The target was a bacterial BFN domain-containing protein, possibly a single domain of it, and the binder was a 121-residue nanobody.

Target sequence: MQEMVIYGVSFDLVGKQPIVLLKTADGNKFLPIWIGHPEAAAILMKLQGASTPRPMTHDLVTDMLGQLDAQVVRITVTELKENTFFASITVQQDGSEIEIDSRPSDAIALAVRAEAPIFAADDVIEESAIEFEGEEVNEEEIVSEFKQFLEHVTPDEFAEAEGEEET

Starting nanobody: EVQLVESGGGTVQPGGSLRLSCEVSGTSVIILSKGWDRQAPGKQRELVATIYVNGRKIYADSVKGRFAISRDKDKNTVYLEMNNLKPEDTAVYYCDVSLFYVGGVESSRSWGQGTQVTVSS

Backbone model:
Amino acid sequence: MQEMVIYGVSFDLVGKQPIVLLKTADGNKFLPIWIGHPEAAAILMKLQGASTPRPMTHDLVTDMLGQLDAQVVRITVTELKENTFFASITVQQDGSEIEIDSRPSDAIALAVRAEAPIFAADDVIEESAIEFEGEEVNEEEIVSEFKQFLEHVTPDEFAEAEGEEET
Amino acid sequence: EVQLVESGGGTVQPGGSLRLSCEVSGTSVIILSKGWDRQAPGKQRELVATIYVNGRKIYADSVKGRFAISRDKDKNTVYLEMNNLKPEDTAVYYCDVSLFYVGGVESSRSWGQGTQVTVSS
């Protein structure tokens, strides 16, 4: 398992769906994950620091876990099977860990809310990640690039849900 | 910058087969997908096939079951195997990539110079 950071969110013009791009925290490997429009918006809104008058779905889930004295301690992108990524949300309750199957998009949306670390299995990275020989990027720069992107992204890029989602 | 080197075009009879190749290289870019577009005379360019880095494949309806896209991760090469070729497959075929530049968060597309495929009796 390797720790990942969110490098960026992009829009796949061919598949007409958002991509969240994860980067190995201590390396130059990039893992693109195709996600749905609502989940991309949920991730971006939290990273942007935006608030809404009513809790969005992922905010509600976070509140529900808190009311049950449960805490998201990590999420892991666990496997790629038939071109679909799988994830696990690890929740701690009463000294026990509970593993919940999830789409990576939802798991990431919860991880950013819980400020929990994101991981990916080594074989997922080996199979799907892009190696890049270039300059290192730190976490503060990644967050700053997200905020700049959010100030300039057009809402139409994330408003339509077309095609099949791949998570 | 990205470089796209296409090969494998030519002339075949109807029902024949061809294999297109594209070697993709670049610096300061992350390549999200590799694929093929085509443009027939007097027509608009259309998507033929794309393979994403996660292995997902997309095909145009007109080529499903006849064309197969594949890749060689070690050589950064994408292939298009074209079987049961028909006269309507006659076009210039362009290798394309979806990519983004390191330090940016938006994707873009680049195309090669194209290779001619002609299907005639």

The target's site combined strands (Tyr7 to Asp12, Ile19, Leu21, Phe30, Pro32, Trp34), loops (Leu13 to Gly15, Asn83, Ile130, Phe132) and helical residues such as Ser128 and Phe149. Numbering runs sequentially along each chain, without an antibody scheme.

All structures and binding outcomes were computed, not measured. Each design was compared with the template, the best design up to that point. The first template was the starting nanobody, which could not be placed reliably on the target.

## Design 1

Introduced into the binder, leucine 32 to glycine (CDR1) and threonine 50 to serine (CDR2) lowered the predicted affinity. Both trimmed side chains, and with no reliable pose, contacts could not explain the decline.

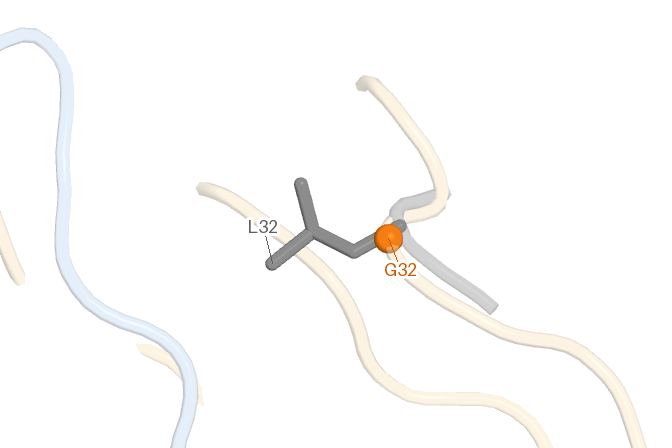
Leucine 32 to glycine, with the old binder overlaid on the new pose, old side chain gray and new orange; target residues would be blue, but none lies close enough. Dashes in these pictures mark polar contacts in a single prediction; a bond that most other predictions lack is treated as absent in the text.

## Design 2

With tyrosine 52 to phenylalanine and valine 53 to proline in CDR2, plus valine 102 to glutamine and glutamate 106 to histidine in CDR3, binding would probably have been compromised. CDR2 lost a hydroxyl and some backbone freedom, but its placement remained uncertain.

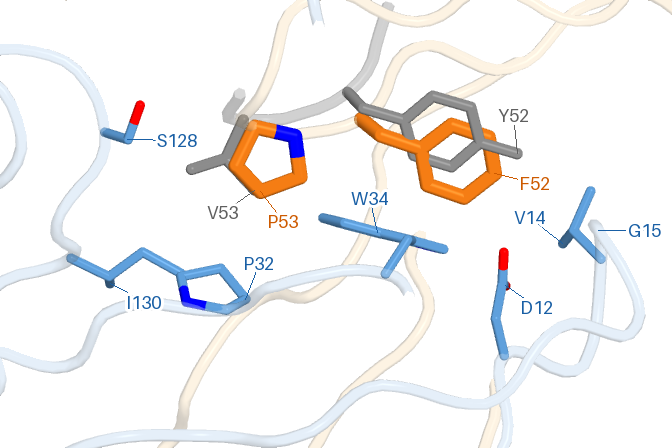
Tyrosine 52 to phenylalanine and valine 53 to proline, with target Asp12, Trp34 and Ile130.

## Design 3

Isoleucine 30 to phenylalanine, valine 53 to alanine, phenylalanine 100 to glutamate and serine 107 to valine made the binder less potent in the prediction. The changes spanned all three CDRs without settling the pose.

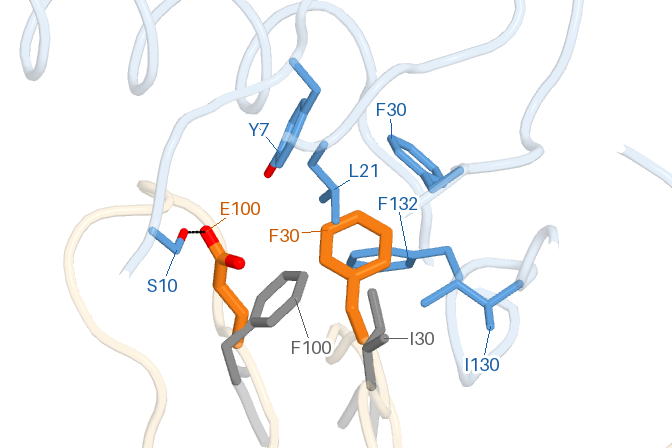
Isoleucine 30 to phenylalanine and phenylalanine 100 to glutamate, with target Tyr7, Leu21 and Phe30.

## Design 4

The variant carrying tyrosine 52 to phenylalanine, glycine 55 to tyrosine and serine 107 to arginine had a looser modelled grip. Two small residues became bulky, though no dependable contacts tied this to the loss.

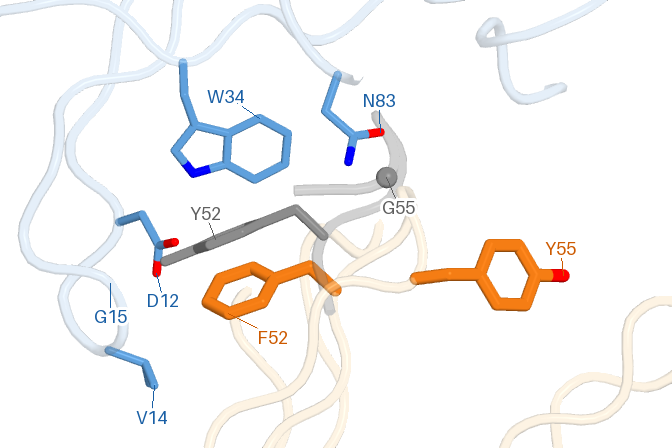
Tyrosine 52 to phenylalanine and glycine 55 to tyrosine, with target Asp12, Trp34 and Asn83.

## Design 5

Isoleucine 31 to tyrosine, serine 107 to threonine and replacement of arginine 109 with tryptophan reduced the computed affinity. The added aromatic surface yielded no trustworthy interface.

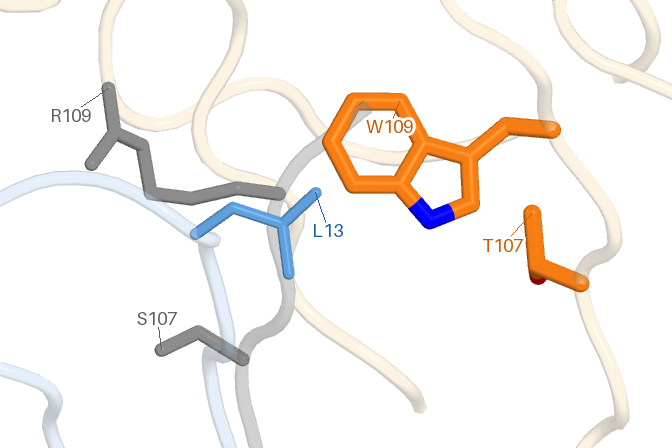
Serine 107 to threonine and arginine 109 to tryptophan near target Leu13, with the old binder overlaid on the new pose.

## Design 6

With leucine 32 to glutamate, tyrosine 52 to tryptophan, arginine 56 to threonine and arginine 109 to lysine, binding was expected to suffer. The binder became more negative and still lacked a defined position.

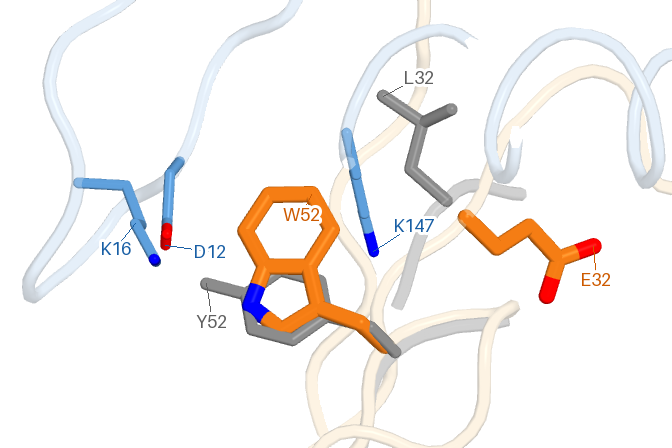
Tyrosine 52 to tryptophan and leucine 32 to glutamate, with target Asp12, Lys16 and Lys147 and the old binder overlaid on the new pose.

## Design 7

Serine 28 to leucine, phenylalanine 100 to proline and glutamate 106 to asparagine left the binder with lower predicted potency. Proline could have constrained CDR3, but the structure was too uncertain to tell.

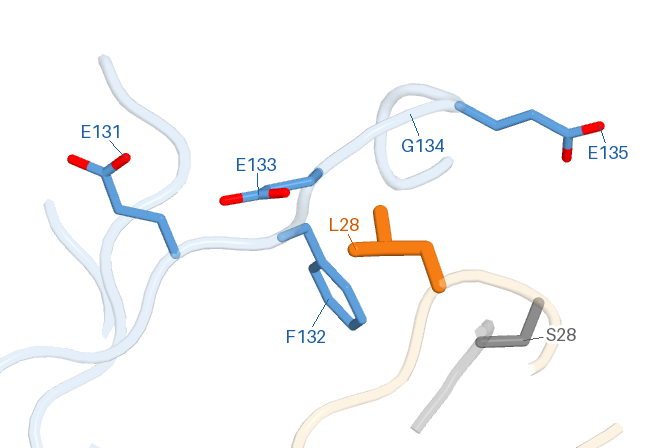
Serine 28 to leucine, with target Glu131 to Glu135.

## Design 8

The variant with leucine 32 to aspartate, asparagine 54 to tyrosine and glycine 103 to asparagine gripped more loosely in the model. Like glutamate, aspartate replaced a hydrophobic CDR1 side chain with a charge, and the pose stayed unresolved.

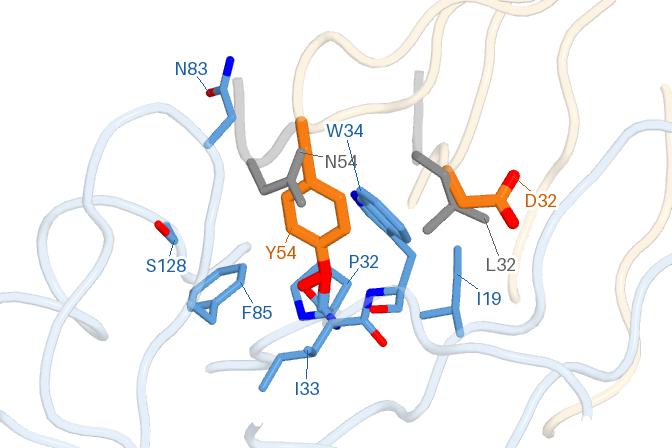
Asparagine 54 to tyrosine and leucine 32 to aspartate, with target Ile19, Pro32 and Trp34.

## Design 9

Leucine 32 to methionine, tyrosine 52 to glycine, asparagine 54 to glutamate and glycine 55 to serine compromised the predicted affinity. This extensive reworking of CDR2 left no reliable contacts to interpret.

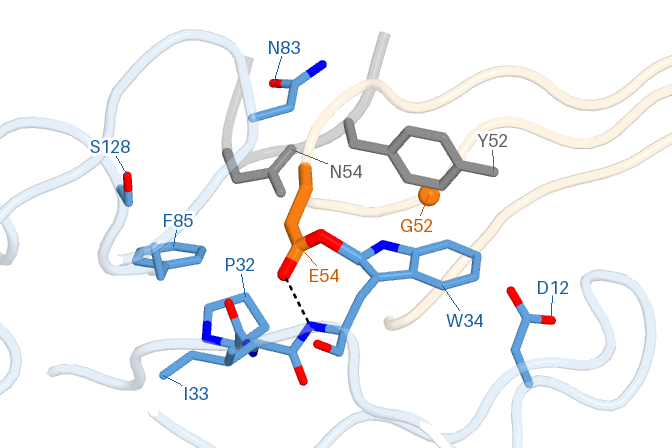
Asparagine 54 to glutamate and tyrosine 52 to glycine, with target Asp12, Trp34 and Asn83.

## Design 10

With serine 28 to aspartate, tyrosine 52 to glycine and glycine 103 to tyrosine, binding was predicted to weaken. Removing a ring from CDR2 and adding one to CDR3 did not locate the binder, and the starting nanobody remained the template.

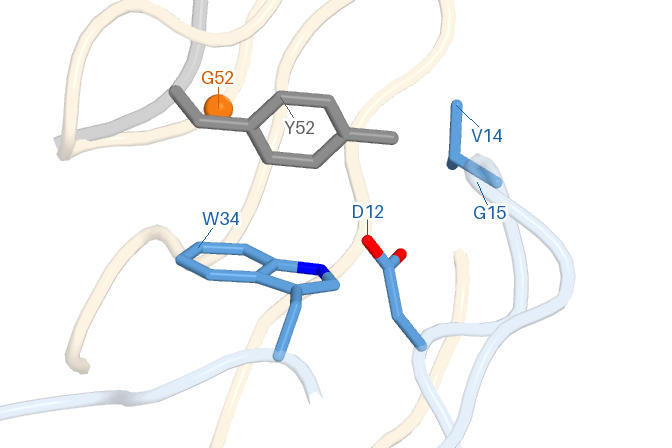
Tyrosine 52 to glycine, with target Asp12, Val14, Gly15 and Trp34.

## Design 11

Valine 53 to isoleucine and serine 98 to glutamine made the binder far more potent in the prediction. A defined pose emerged, with binder Ile53 in CDR2 resting against target Ile130. In CDR3, Gln98 lay against target Asp12 and Leu13, hydrogen bonding to Asp12 and to the Leu13 backbone.

Both side chains were longer than before, and they plausibly supplied a hydrophobic anchor and a polar one, though their contributions could not be separated. This design became the template.

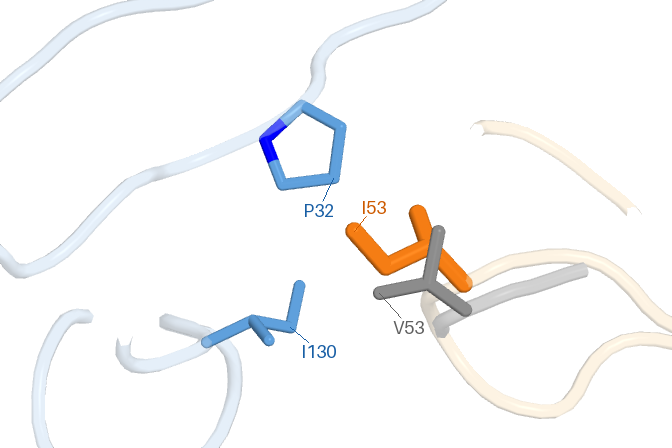
Valine 53 to isoleucine, with target Pro32 and Ile130 and the old binder overlaid on the new pose.

## Design 12

The variant with glutamine 98 to phenylalanine and glutamate 106 to methionine had a much looser predicted grip. Binder Phe98 still touched target Asp12, but its ring could not replace the glutamine's hydrogen bonds. Binder Met106 reached target Phe149, whereas the glutamate had only grazed target Ser10, Phe11 and Leu13.

The pose shifted, and binder Ile30 left target Tyr7 and Phe132. Setting a nonpolar ring against a carboxylate was a likely cost, though it was not tested alone. The template was kept.

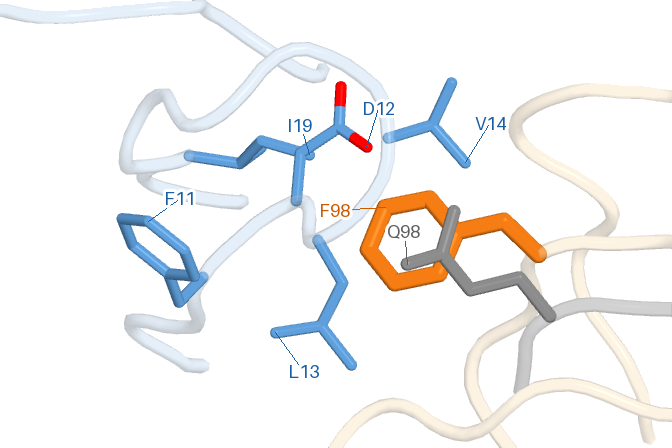
Glutamine 98 to phenylalanine, with target Asp12, Leu13 and Val14.

## Design 13

Introduced together, asparagine 54 to threonine, leucine 99 to tyrosine, phenylalanine 100 to isoleucine and glycine 104 to threonine improved the computed affinity. Binder Thr54 kept the contact with target Trp34 and added Phe85. Binder Thr104 formed a backbone hydrogen bond to target Tyr7, where the glycine had only brushed target Phe149. The smaller Ile100 retained target Leu21 but gave up Tyr7, Gly8 and Ser10. Binder position 99 made no lasting contact before or after.

As the pose moved, binder Ile30, Ile53 and Val102 gained target Ile130, Trp34 and Phe132, respectively, while Ile30 and Val102 stopped packing against target Tyr7. The benefit may have come from this overall reseating. All four substitutions entered the template.

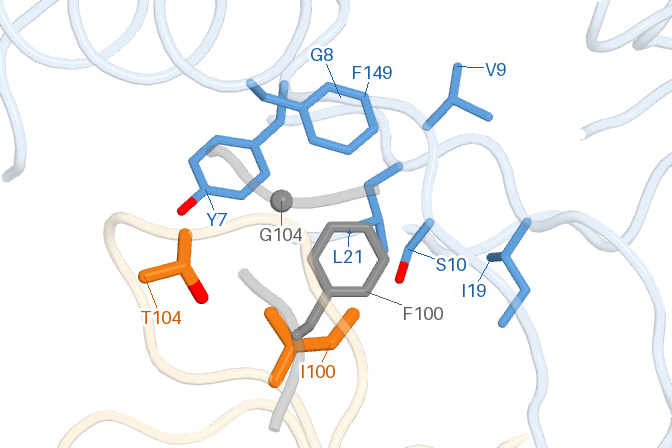
Phenylalanine 100 to isoleucine and glycine 104 to threonine, with target Tyr7, Ser10, Leu21 and Phe149.

## Design 14

With isoleucine 53 to histidine, glutamine 98 to asparagine and serine 108 to alanine, binding was expected to strengthen. Binder His53 kept target Trp34 and Ile130, added Pro32 and hydrogen bonded to the target's Ser128 backbone. A flat ring with polar nitrogens seemed well suited to this hydrophobic patch bordered by backbone.

The shorter binder Asn98 preserved the hydrogen bond to target Asp12 while trading Leu13 for Val14. Binder position 108 still only skimmed target Leu13. Elsewhere, binder Thr54 moved from target Trp34 to Ser128, and binder Ile30 from target Phe132 to Leu21. All three substitutions were carried forward.

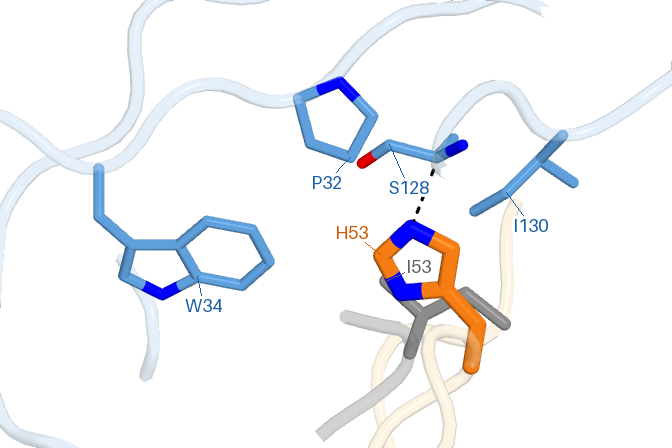
Isoleucine 53 to histidine, with target Pro32, Trp34, Ser128 and Ile130.

## Design 15

Serine 28 to glycine, histidine 53 to valine, arginine 56 to phenylalanine and serine 107 to threonine lowered the binder's predicted potency. Binder Val53 held only target Ile130, losing Pro32, Trp34 and the Ser128 hydrogen bond. Binder position 28 still grazed target Phe132, and position 56 still met target Asn83.

Binder Thr107 kept the serine's contacts and added a hydrogen bond to target Ser10, while binder Thr54 left target Ser128 for Trp34, Leu80 and Phe85. These gains apparently did not offset the loss of the histidine, and the template stood.

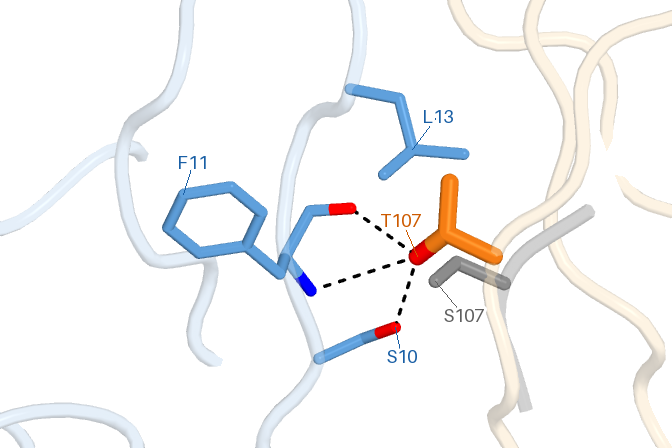
Serine 107 to threonine, with target Ser10, Phe11 and Leu13.

## Design 16

The variant with serine 28 to threonine and serine 33 to glutamate, both in CDR1, had a far looser modelled grip. Binder Thr28 stayed at the fringe of target Phe132. Binder Ser33 had lightly touched target Val14, but Glu33 put a negative charge near target Asp12.

The pose shifted, and binder Tyr52 lost its hydrogen bonds to target Asp12 and the Gly15 backbone. Repulsion between the carboxylates was the likeliest cause, and neither substitution was kept.

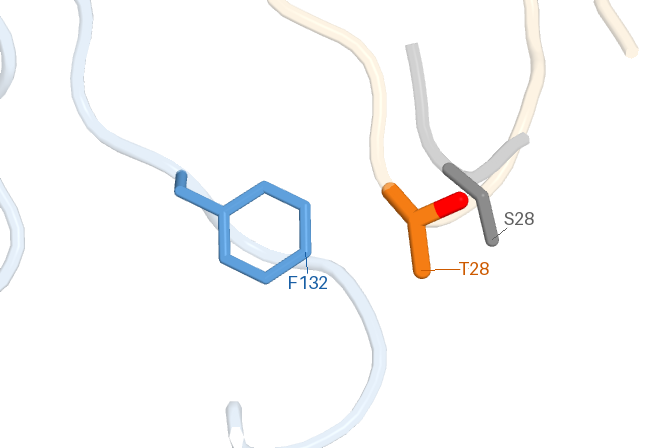
Serine 28 to threonine, with target Phe132.

## What the predictions favored

Design 14 was the best overall, with a confidently modelled interface and far stronger predicted binding than the starting nanobody.

Final sequence: EVQLVESGGGTVQPGGSLRLSCEVSGTSVIILSKGWDRQAPGKQRELVATIYHTGRKIYADSVKGRFAISRDKDKNTVYLEMNNLKPEDTAVYYCDVNYIYVGTVESARSWGQGTQVTVSS

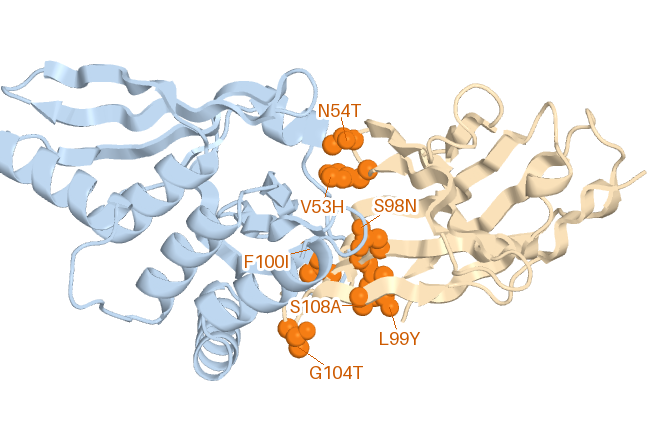
The final complex, with the target pale blue, the binder pale orange and side chains that differ from the start as orange spheres.

The predictions favored hydrogen-bond donors around target Asp12, supplied by binder Tyr52 and an amide at position 98. On the target's hydrophobic patch, they favored aliphatic binder residues: Ile30 against Leu21, Phe30 and Ile130, and Leu32 against Ile19, Pro32 and Trp34. Histidine at binder position 53 joined this packing to a hydrogen bond with the target's Ser128 backbone.

Along the target strand from Tyr7 to Phe11, the favored CDR3 offered compact side chains and hydrogen bonds involving backbone, through Val102, Val105 and Ser107. Binder Leu47 and Arg109 covered the target loop at Leu13 and Val14.

Although every substitution was tried in combination, the predictions argued against a negative charge near target Asp12, a nonpolar ring at binder position 98 and a small side chain at binder position 53.